Near the middle of the site on this target sits an aspartate, a negatively charged residue on a helix with leucines close by. A binder that settles here has to deal with a charge and a greasy surface at the same time.

The target is an HPr-rel-A system PqqD family protein from Thiodictyon, and the sequence shown may be only one domain of it. The binder is a nanobody, a single antibody domain that reaches its target mostly through three loops, CDR1, CDR2 and CDR3. Nothing here has been measured in a laboratory: every structure and every outcome is computed.

Target sequence: MLSSASNRPPLYEVCPADKLVWAHWEADSSLYHRGTGETHLLSPLPTEIVRTLERGPLTLTELAAVLAGVCETPDSADWQDKLGRILGDLMALEIVDRRDDED

Starting binder sequence: QVQLVESGGGSVQAGGSLRLSCAASGRTISTYNMAWFRQAPGKERENVAVINSDGSITYYAESVKGRFTISRDNAKNTVYLQMNSLKPEDTAVYYCAAAKDYISALRGPGTVDYWGQGTQVTVSS

In silico complex, binder last:
Amino acid sequence: MLSSASNRPPLYEVCPADKLVWAHWEADSSLYHRGTGETHLLSPLPTEIVRTLERGPLTLTELAAVLAGVCETPDSADWQDKLGRILGDLMALEIVDRRDDED
Amino acid sequence: QVQLVESGGGSVQAGGSLRLSCAASGRTISTYNMAWFRQAPGKERENVAVINSDGSITYYAESVKGRFTISRDNAKNTVYLQMNSLKPEDTAVYYCAAAKDYISALRGPGTVDYWGQGTQVTVSS
């Protein structure tokens, strides 16, 4: 028997808002993280991911649907894979958190 | 496995420019996060710039912001570092690095998956 998946898809949320400083808004965005002391340059898609999650936590499926509309692109499996990879990078940077369970 | 070969190093006067290239072979780097590190004599190897696998997130060390630009061309399996307004303090051996985890590319060197052999950059005043 293969392991069962969680019945609840994980939620993604921005780290506490007082940790992030949007330094300069141009074609690319600059995002300073007070906790890590790092500044990262985000292209429009990771920028929209973080901005969308600032409005509230979402699952990957929900985020993909919202951003597919905003970016005028199909909500395909490839689209969801792309978003998942960027979310993984943002999690490594402590900008986004994932909640897999109800701890 | 992945072999990384840097090129484009050399000597240049302060204020000048160089473009480093890192050609990968063995596998495509399209799923790797790529970074440039540098090491001056007697100093620790330090991160200079990072670019994630699709190029959508980049990072620059404070000392190079506004002067250096990292980019990638996955079709050519190559990563670049454009270095402008060079200073004598930029003198170092520059290393290309590849890592599956973004944090490894950012905070290595101990968790980097592949290193290049390095290319010398010398900036004279």

Residues are numbered sequentially along each chain as shown, not by an antibody scheme. The aspartate is Asp89 of the target. Around it lie the helix residues Pro46, Ile86, Leu90, Ala92 and Leu93, and a strand running from Glu38 to Leu42. In the starting model, the binder's CDR2 lies along that strand and reaches the helices, while its CDR3 covers Ala92, Leu93 and Glu38. Each candidate below changes one residue of the parent sequence, which is the best design so far.

## Candidate 1: R107D

Arg107 is in the binder's CDR3, where its positive charge forms a salt bridge with the target's Glu38. The mutation puts a negatively charged aspartate there instead.

Against the target, R107D makes for a binder predicted to be about the same as the parent sequence, which therefore stays as it is. In the model, Asp107 has no lasting contact with the target, and the binder's Ile103 also loses its contact with Ala92. Since the predicted binding hardly moves, the original salt bridge probably contributes little overall.

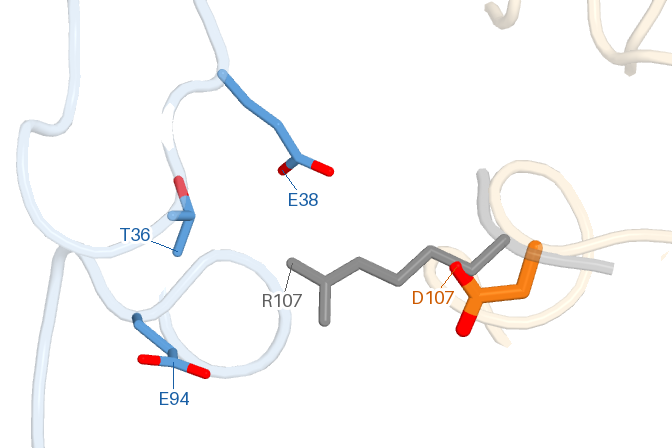
Close-up of R107D, with the old side chain in gray, the new one in orange and the target's Thr36, Glu38 and Glu94 in blue. Throughout, dashed lines are the polar contacts of just the one model drawn; some don't hold up in repeat predictions, and the text doesn't count them.

## Candidate 2: S56R

Ser56 is in CDR2. Its backbone pairs with the backbone of the target's Ser43, and its small side chain rests against Pro46. The mutation brings in arginine, which is long and positively charged.

Summary line: S56R and predicted binding to the target. Direction: sharply downward. The parent sequence is kept. The model finds no reliable placement for this variant, so there are no new contacts to read. A likely reason is size, as arginine is far bulkier than the serine that fits against Pro46.

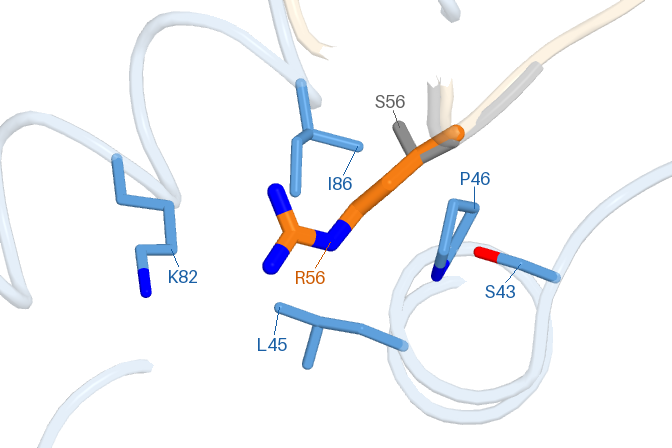
Close-up of S56R with the target's Ser43, Leu45, Pro46, Lys82 and Ile86.

## Candidate 3: D54S

Asp54, also in CDR2, sits at the margin of the interface, with only slight contact with the target's Lys82 and Ile86. The mutation replaces it with serine, which is small and uncharged.

What D54S does, basically, is reduce predicted binding, and the parent sequence stays. Again the model gives no dependable placement for the variant. The loss may reflect charge: aspartate is negative and Lys82 is positive, and serine cannot offer the same attraction.

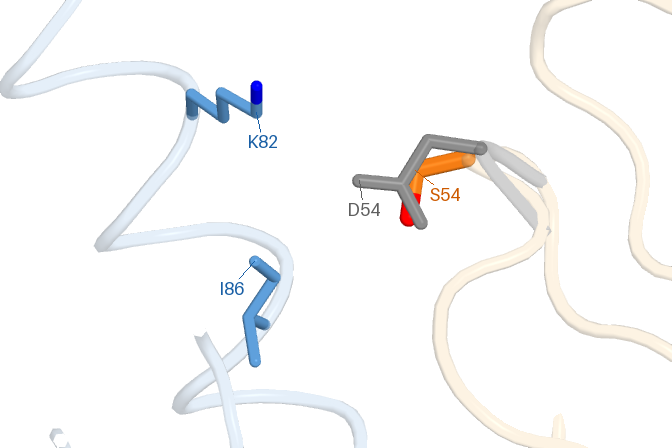
Close-up of D54S with the target's Lys82 and Ile86.

## Candidate 4: T58I

Thr58 is in the stretch of CDR2 that runs beside the target's strand. Its backbone pairs with the backbone of Leu41, but its side chain adds no listed contact. The mutation swaps threonine for isoleucine, which is fully nonpolar.

T58I is predicted to strengthen binding to the target, and it is carried forward into the parent sequence. The backbone pairing with Leu41 remains, and the Ile58 side chain now rests against Leu41 as well. The gain probably comes from this added contact between two greasy side chains.

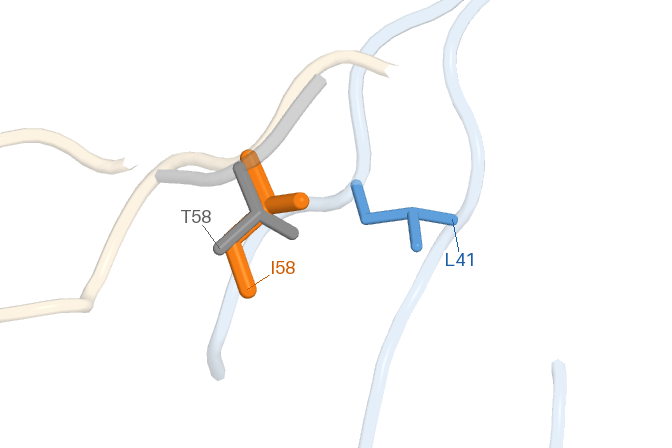
Close-up of T58I with the target's Leu41.

## Candidate 5: S56H

This candidate returns to Ser56, which still pairs with Ser43 through its backbone and touches Pro46. The mutation is to histidine, a larger, polar, ring-shaped residue.

If S56H is tested, it should come out behind the parent sequence, which is unchanged. Yet the modelled contacts look richer: the backbone pairing survives, a further hydrogen bond to Ser43 appears, and the histidine touches Leu45, Pro46 and Ile86. The contacts do not explain the loss. The extra bulk may carry a cost that they do not show.

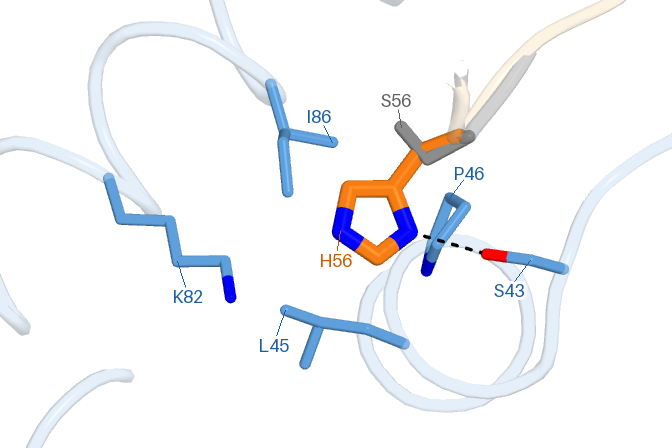
Close-up of S56H with the target's Ser43, Leu45, Pro46, Lys82 and Ile86.

## Candidate 6: I103R

Ile103 is in CDR3 and makes a greasy contact with the target's Ala92. The mutation introduces arginine, which is longer and positively charged.

Taken alone, the I103R variant may well bind the target more tightly than the parent sequence, according to the prediction, and it becomes the new parent. Arg103 keeps the contact with Ala92 and adds a hydrogen bond to that residue's backbone. Elsewhere, the salt bridge between the binder's Arg107 and Glu38 disappears. The new hydrogen bond is a plausible source of the gain, since isoleucine's side chain cannot form one.

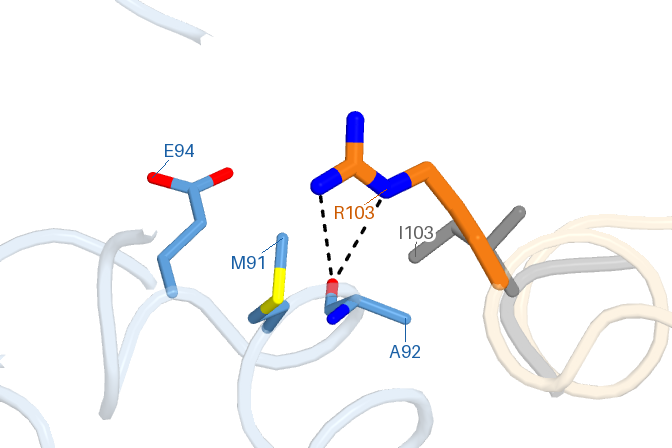
Close-up of I103R with the target's Met91, Ala92 and Glu94.

## Candidate 7: Y59R

Tyr59, in CDR2, lays its aromatic side chain against the target's Glu38 and His40. The mutation replaces it with arginine, which could pair with the negative charge of Glu38.

Against the target, Y59R makes for a worse binder by prediction, so the parent sequence stands. The expected salt bridge with Glu38 does form, and contact with His40 is retained. The charge pairing apparently does not make up for the loss of the broad aromatic ring.

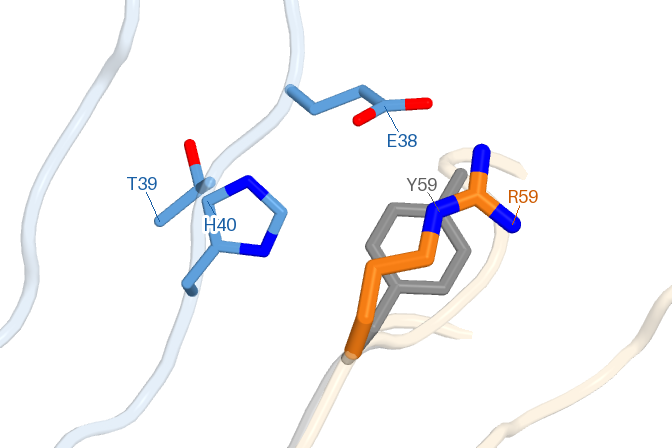
Close-up of Y59R with the target's Glu38, Thr39 and His40.

## Candidate 8: S56Y

Ser56 comes up once more. In the current parent its backbone makes hydrogen bonds with Ser43, and its side chain touches Pro46. The mutation is to tyrosine, which is large and aromatic.

Summary line: S56Y and predicted binding to the target. Direction: strongly downward. The parent sequence does not change. The backbone bonds persist, Tyr56 touches Ser43, Leu45, Pro46 and Ile86, and the binder's Asp54 gains a salt bridge with the target's Arg85. More contacts, then, accompany a much poorer prediction, and they do not account for it. Arginine, histidine and tyrosine are all larger than serine, so a limit on size here is a reasonable guess.

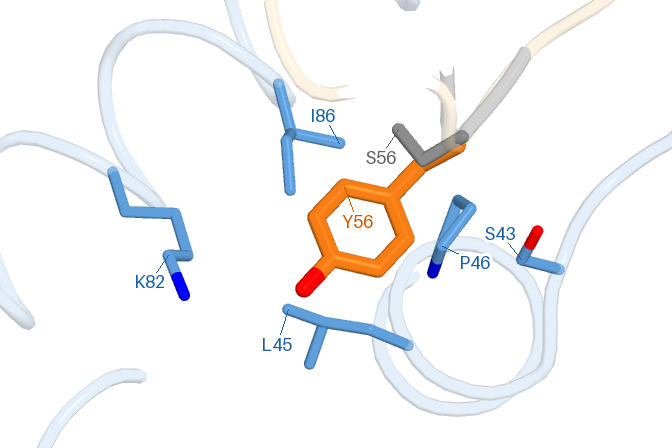
Close-up of S56Y with the target's Ser43, Leu45, Pro46, Lys82 and Ile86.

## Candidate 9: N52K

Asn52, in CDR2, forms a hydrogen bond with the target's Asp89. The mutation is to lysine, whose positive charge might seem a natural partner for an aspartate.

What N52K does, basically, is cut predicted binding heavily, and the parent sequence is retained. The model does not place the variant with any confidence, so whether lysine ever meets Asp89 is unknown. One possibility is that this spot suits a compact, neutral polar side chain better than a long charged one.

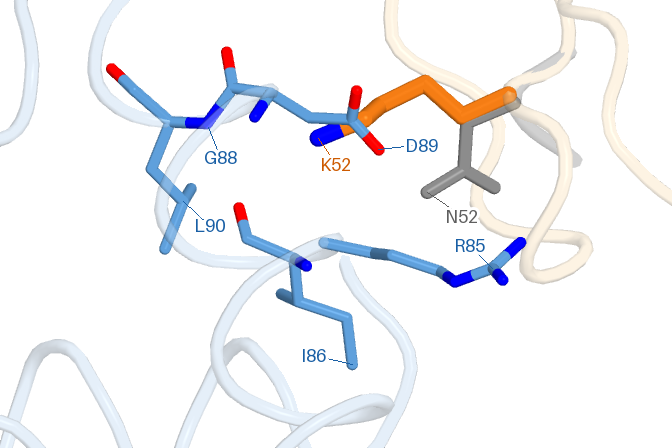
Close-up of N52K, the variant laid onto the earlier design's pose, with the target's Arg85, Ile86, Gly88, Asp89 and Leu90.

## Candidate 10: N52M

The same asparagine, with the same hydrogen bond to Asp89, is now exchanged for methionine, which is flexible and nonpolar.

N52M is predicted to weaken binding to the target by a wide margin, leaving the parent sequence in place. Here too the model offers no trustworthy placement. Methionine's side chain is a poor hydrogen-bonding partner for a charged aspartate, which may be why it fails.

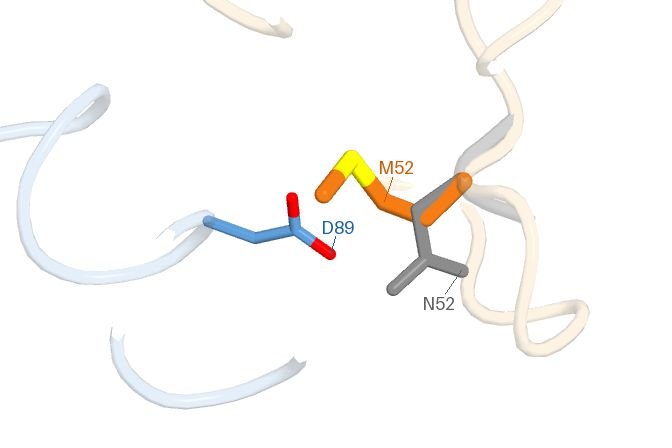
Close-up of N52M, the variant laid onto the earlier design's pose, with the target's Asp89.

## Candidate 11: I57N

Ile57 is in CDR2, with its greasy side chain set against the target's Pro46 and Leu90. The mutation replaces it with asparagine, which is polar.

If I57N is tested, it should come out far behind the parent sequence, which stays as it is. No reliable placement emerges from the model. The likely problem is polarity, because asparagine gains little from nonpolar neighbours and gives up water to sit among them.

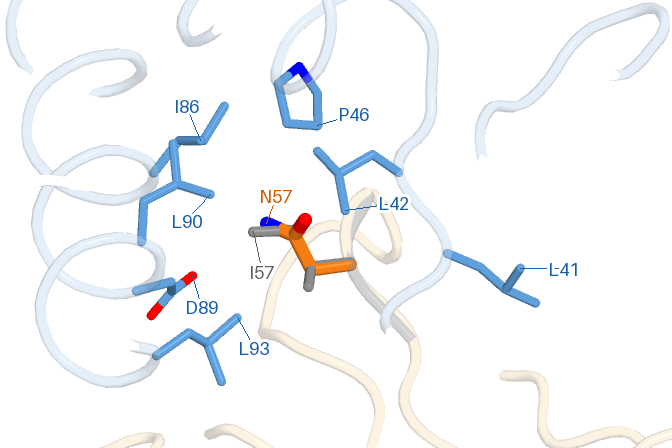
Close-up of I57N, the variant laid onto the earlier design's pose, with the target's Leu41, Leu42, Pro46, Ile86, Asp89, Leu90 and Leu93.

## Candidate 12: I58M

Ile58, carried forward earlier, pairs with Leu41 through its backbone and touches it with its side chain. The mutation tries methionine, another nonpolar residue but an unbranched one.

Taken alone, the I58M variant may well bind the target about as tightly as the parent sequence, by prediction, and the parent keeps its isoleucine. Met58 retains both the backbone pairing and the side-chain contact with Leu41. One nonpolar side chain seems to stand in for the other.

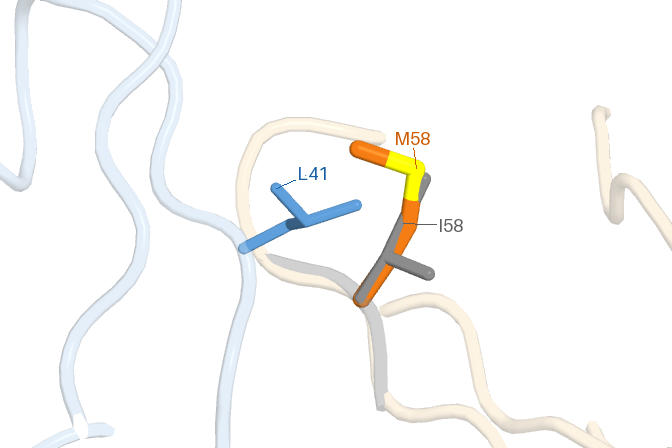
Close-up of I58M with the target's Leu41.

## Candidate 13: I58L

The same isoleucine, with the same two links to Leu41, is now changed to leucine. The two residues have the same atoms and differ only in where the side chain branches.

Against the target, I58L makes for a much worse binder in the prediction, and the parent sequence is kept. The model gives no dependable placement for it. Nothing in the contacts explains so large a drop. With methionine tolerated, greasiness alone evidently does not decide the outcome, and side-chain shape may matter.

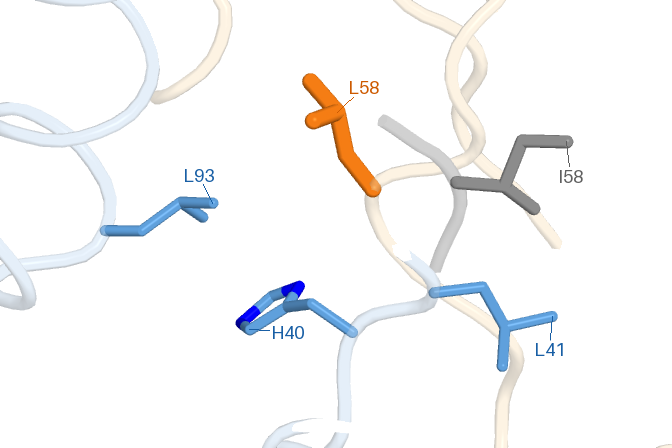
Close-up of I58L, the variant laid onto the earlier design's pose, with the target's His40, Leu41 and Leu93.

## Candidate 14: Y102A

Tyr102, in CDR3, rests its large aromatic side chain against the target's Asp89 and Leu93. The mutation trims it to alanine, removing the ring entirely.

Summary line: Y102A and predicted binding to the target. Direction: upward. The mutation joins the parent sequence. Small as it is, Ala102 still touches Asp89 and Leu93, and the binder's Asn33, in CDR1, gains a hydrogen bond to Asp89. The smaller side chain may leave room for that bond.

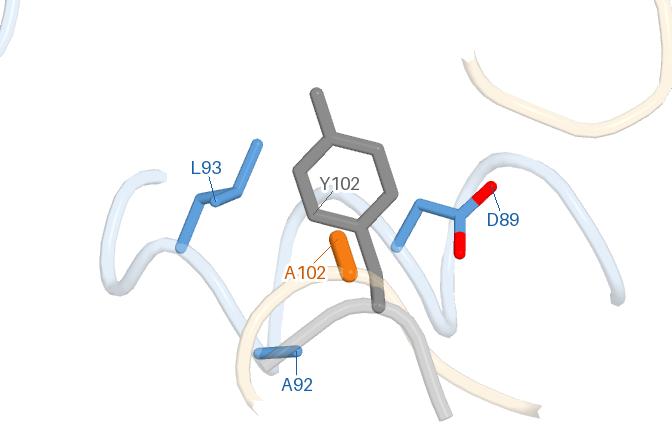
Close-up of Y102A with the target's Asp89, Ala92 and Leu93.

## Candidate 15: L106K

Leu106, in CDR3, only grazes the target's Glu38, His40 and Leu93. The mutation to lysine places a positive charge near Glu38.

What L106K does, basically, is reduce predicted binding, so the parent sequence remains. Lys106 does make contact with Glu38 and forms a salt bridge with it. Giving up a nonpolar side chain near Leu93 may cost more than the new charge pairing returns.

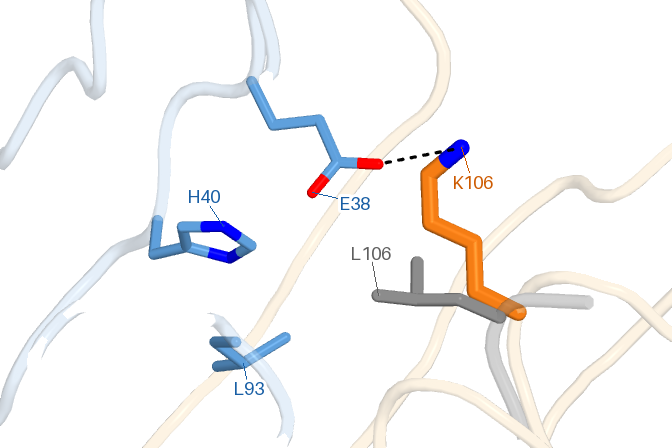
Close-up of L106K with the target's Glu38, His40 and Leu93.

## Candidate 16: R103I

Arg103 now forms a salt bridge with Glu38, a hydrogen bond to the backbone of Ala92 and a contact with Ala92 itself. The mutation restores the original isoleucine, this time beside Ala102.

R103I is predicted to weaken binding to the target, and the parent sequence keeps its arginine. Ile103 shifts to touch Asp89 and Leu93, and the binder's Arg107 recovers its salt bridge with Glu38. In exchange, Asn33 loses its hydrogen bond to Asp89 and Ala102 loses its contacts with Asp89 and Leu93. The loss of arginine's polar links is the likeliest cause.

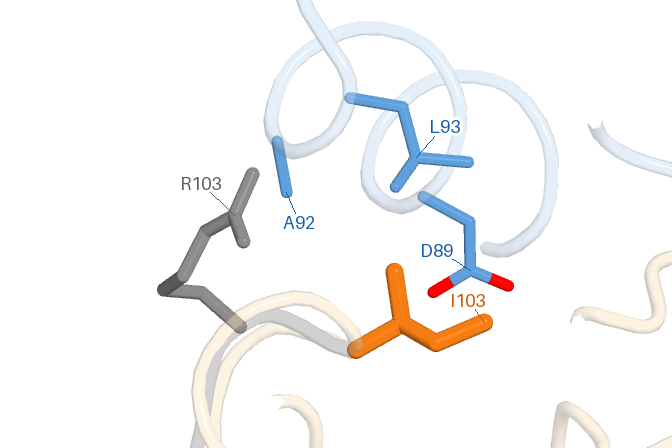
Close-up of R103I, the old binder laid onto the new pose, with the target's Asp89, Ala92 and Leu93.

## The final design

The best design carries three mutations, T58I, I103R and Y102A, and is predicted to bind far better than the starting sequence.

Final binder sequence: QVQLVESGGGSVQAGGSLRLSCAASGRTISTYNMAWFRQAPGKERENVAVINSDGSIIYYAESVKGRFTISRDNAKNTVYLQMNSLKPEDTAVYYCAAAKDARSALRGPGTVDYWGQGTQVTVSS

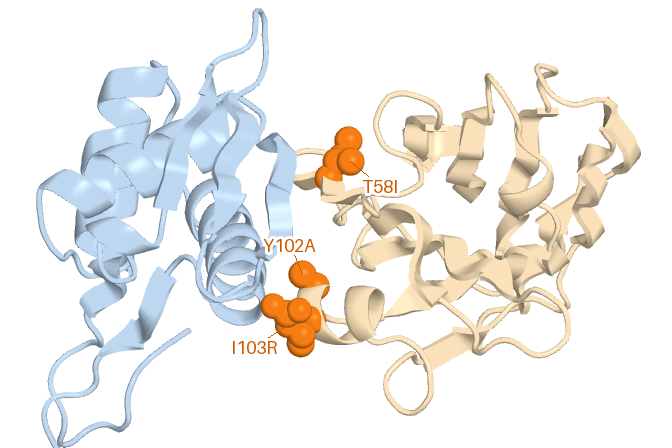
The whole final complex, with the target in pale blue, the binder in pale orange and the side chains that differ from the start as orange spheres.

## What this target wants from a binder

The predictions favor a neutral, polar side chain facing Asp89. Asn52 fills that role, and both lysine and methionine fare far worse there. Asn33 adds a second hydrogen bond once position 102 is small, though alanine is the only replacement tried at 102.

Beside Pro46 and Leu90, they favor a greasy residue at 57, where asparagine does badly. At 56 they favor small serine, since every larger residue tried loses, even when it gains contacts. At 58, isoleucine improves on threonine and methionine matches it, but leucine falls far behind, so nonpolar residues are not interchangeable.

Arginine at 103 is preferred to isoleucine in both settings tried, with Ala92's backbone within its reach. Glu38 invites positive charge, but that alone is a poor guide: arginine at 59 and lysine at 106 both form the salt bridge and still lose ground, and the original bridge from Arg107 seems dispensable. Tyr59 is best left aromatic, and Asp54 is best kept, despite its slight contacts.

The things to avoid are bulk at 56, lost polarity at 52, added polarity at 57, and trading a well-fitted side chain for one more salt bridge.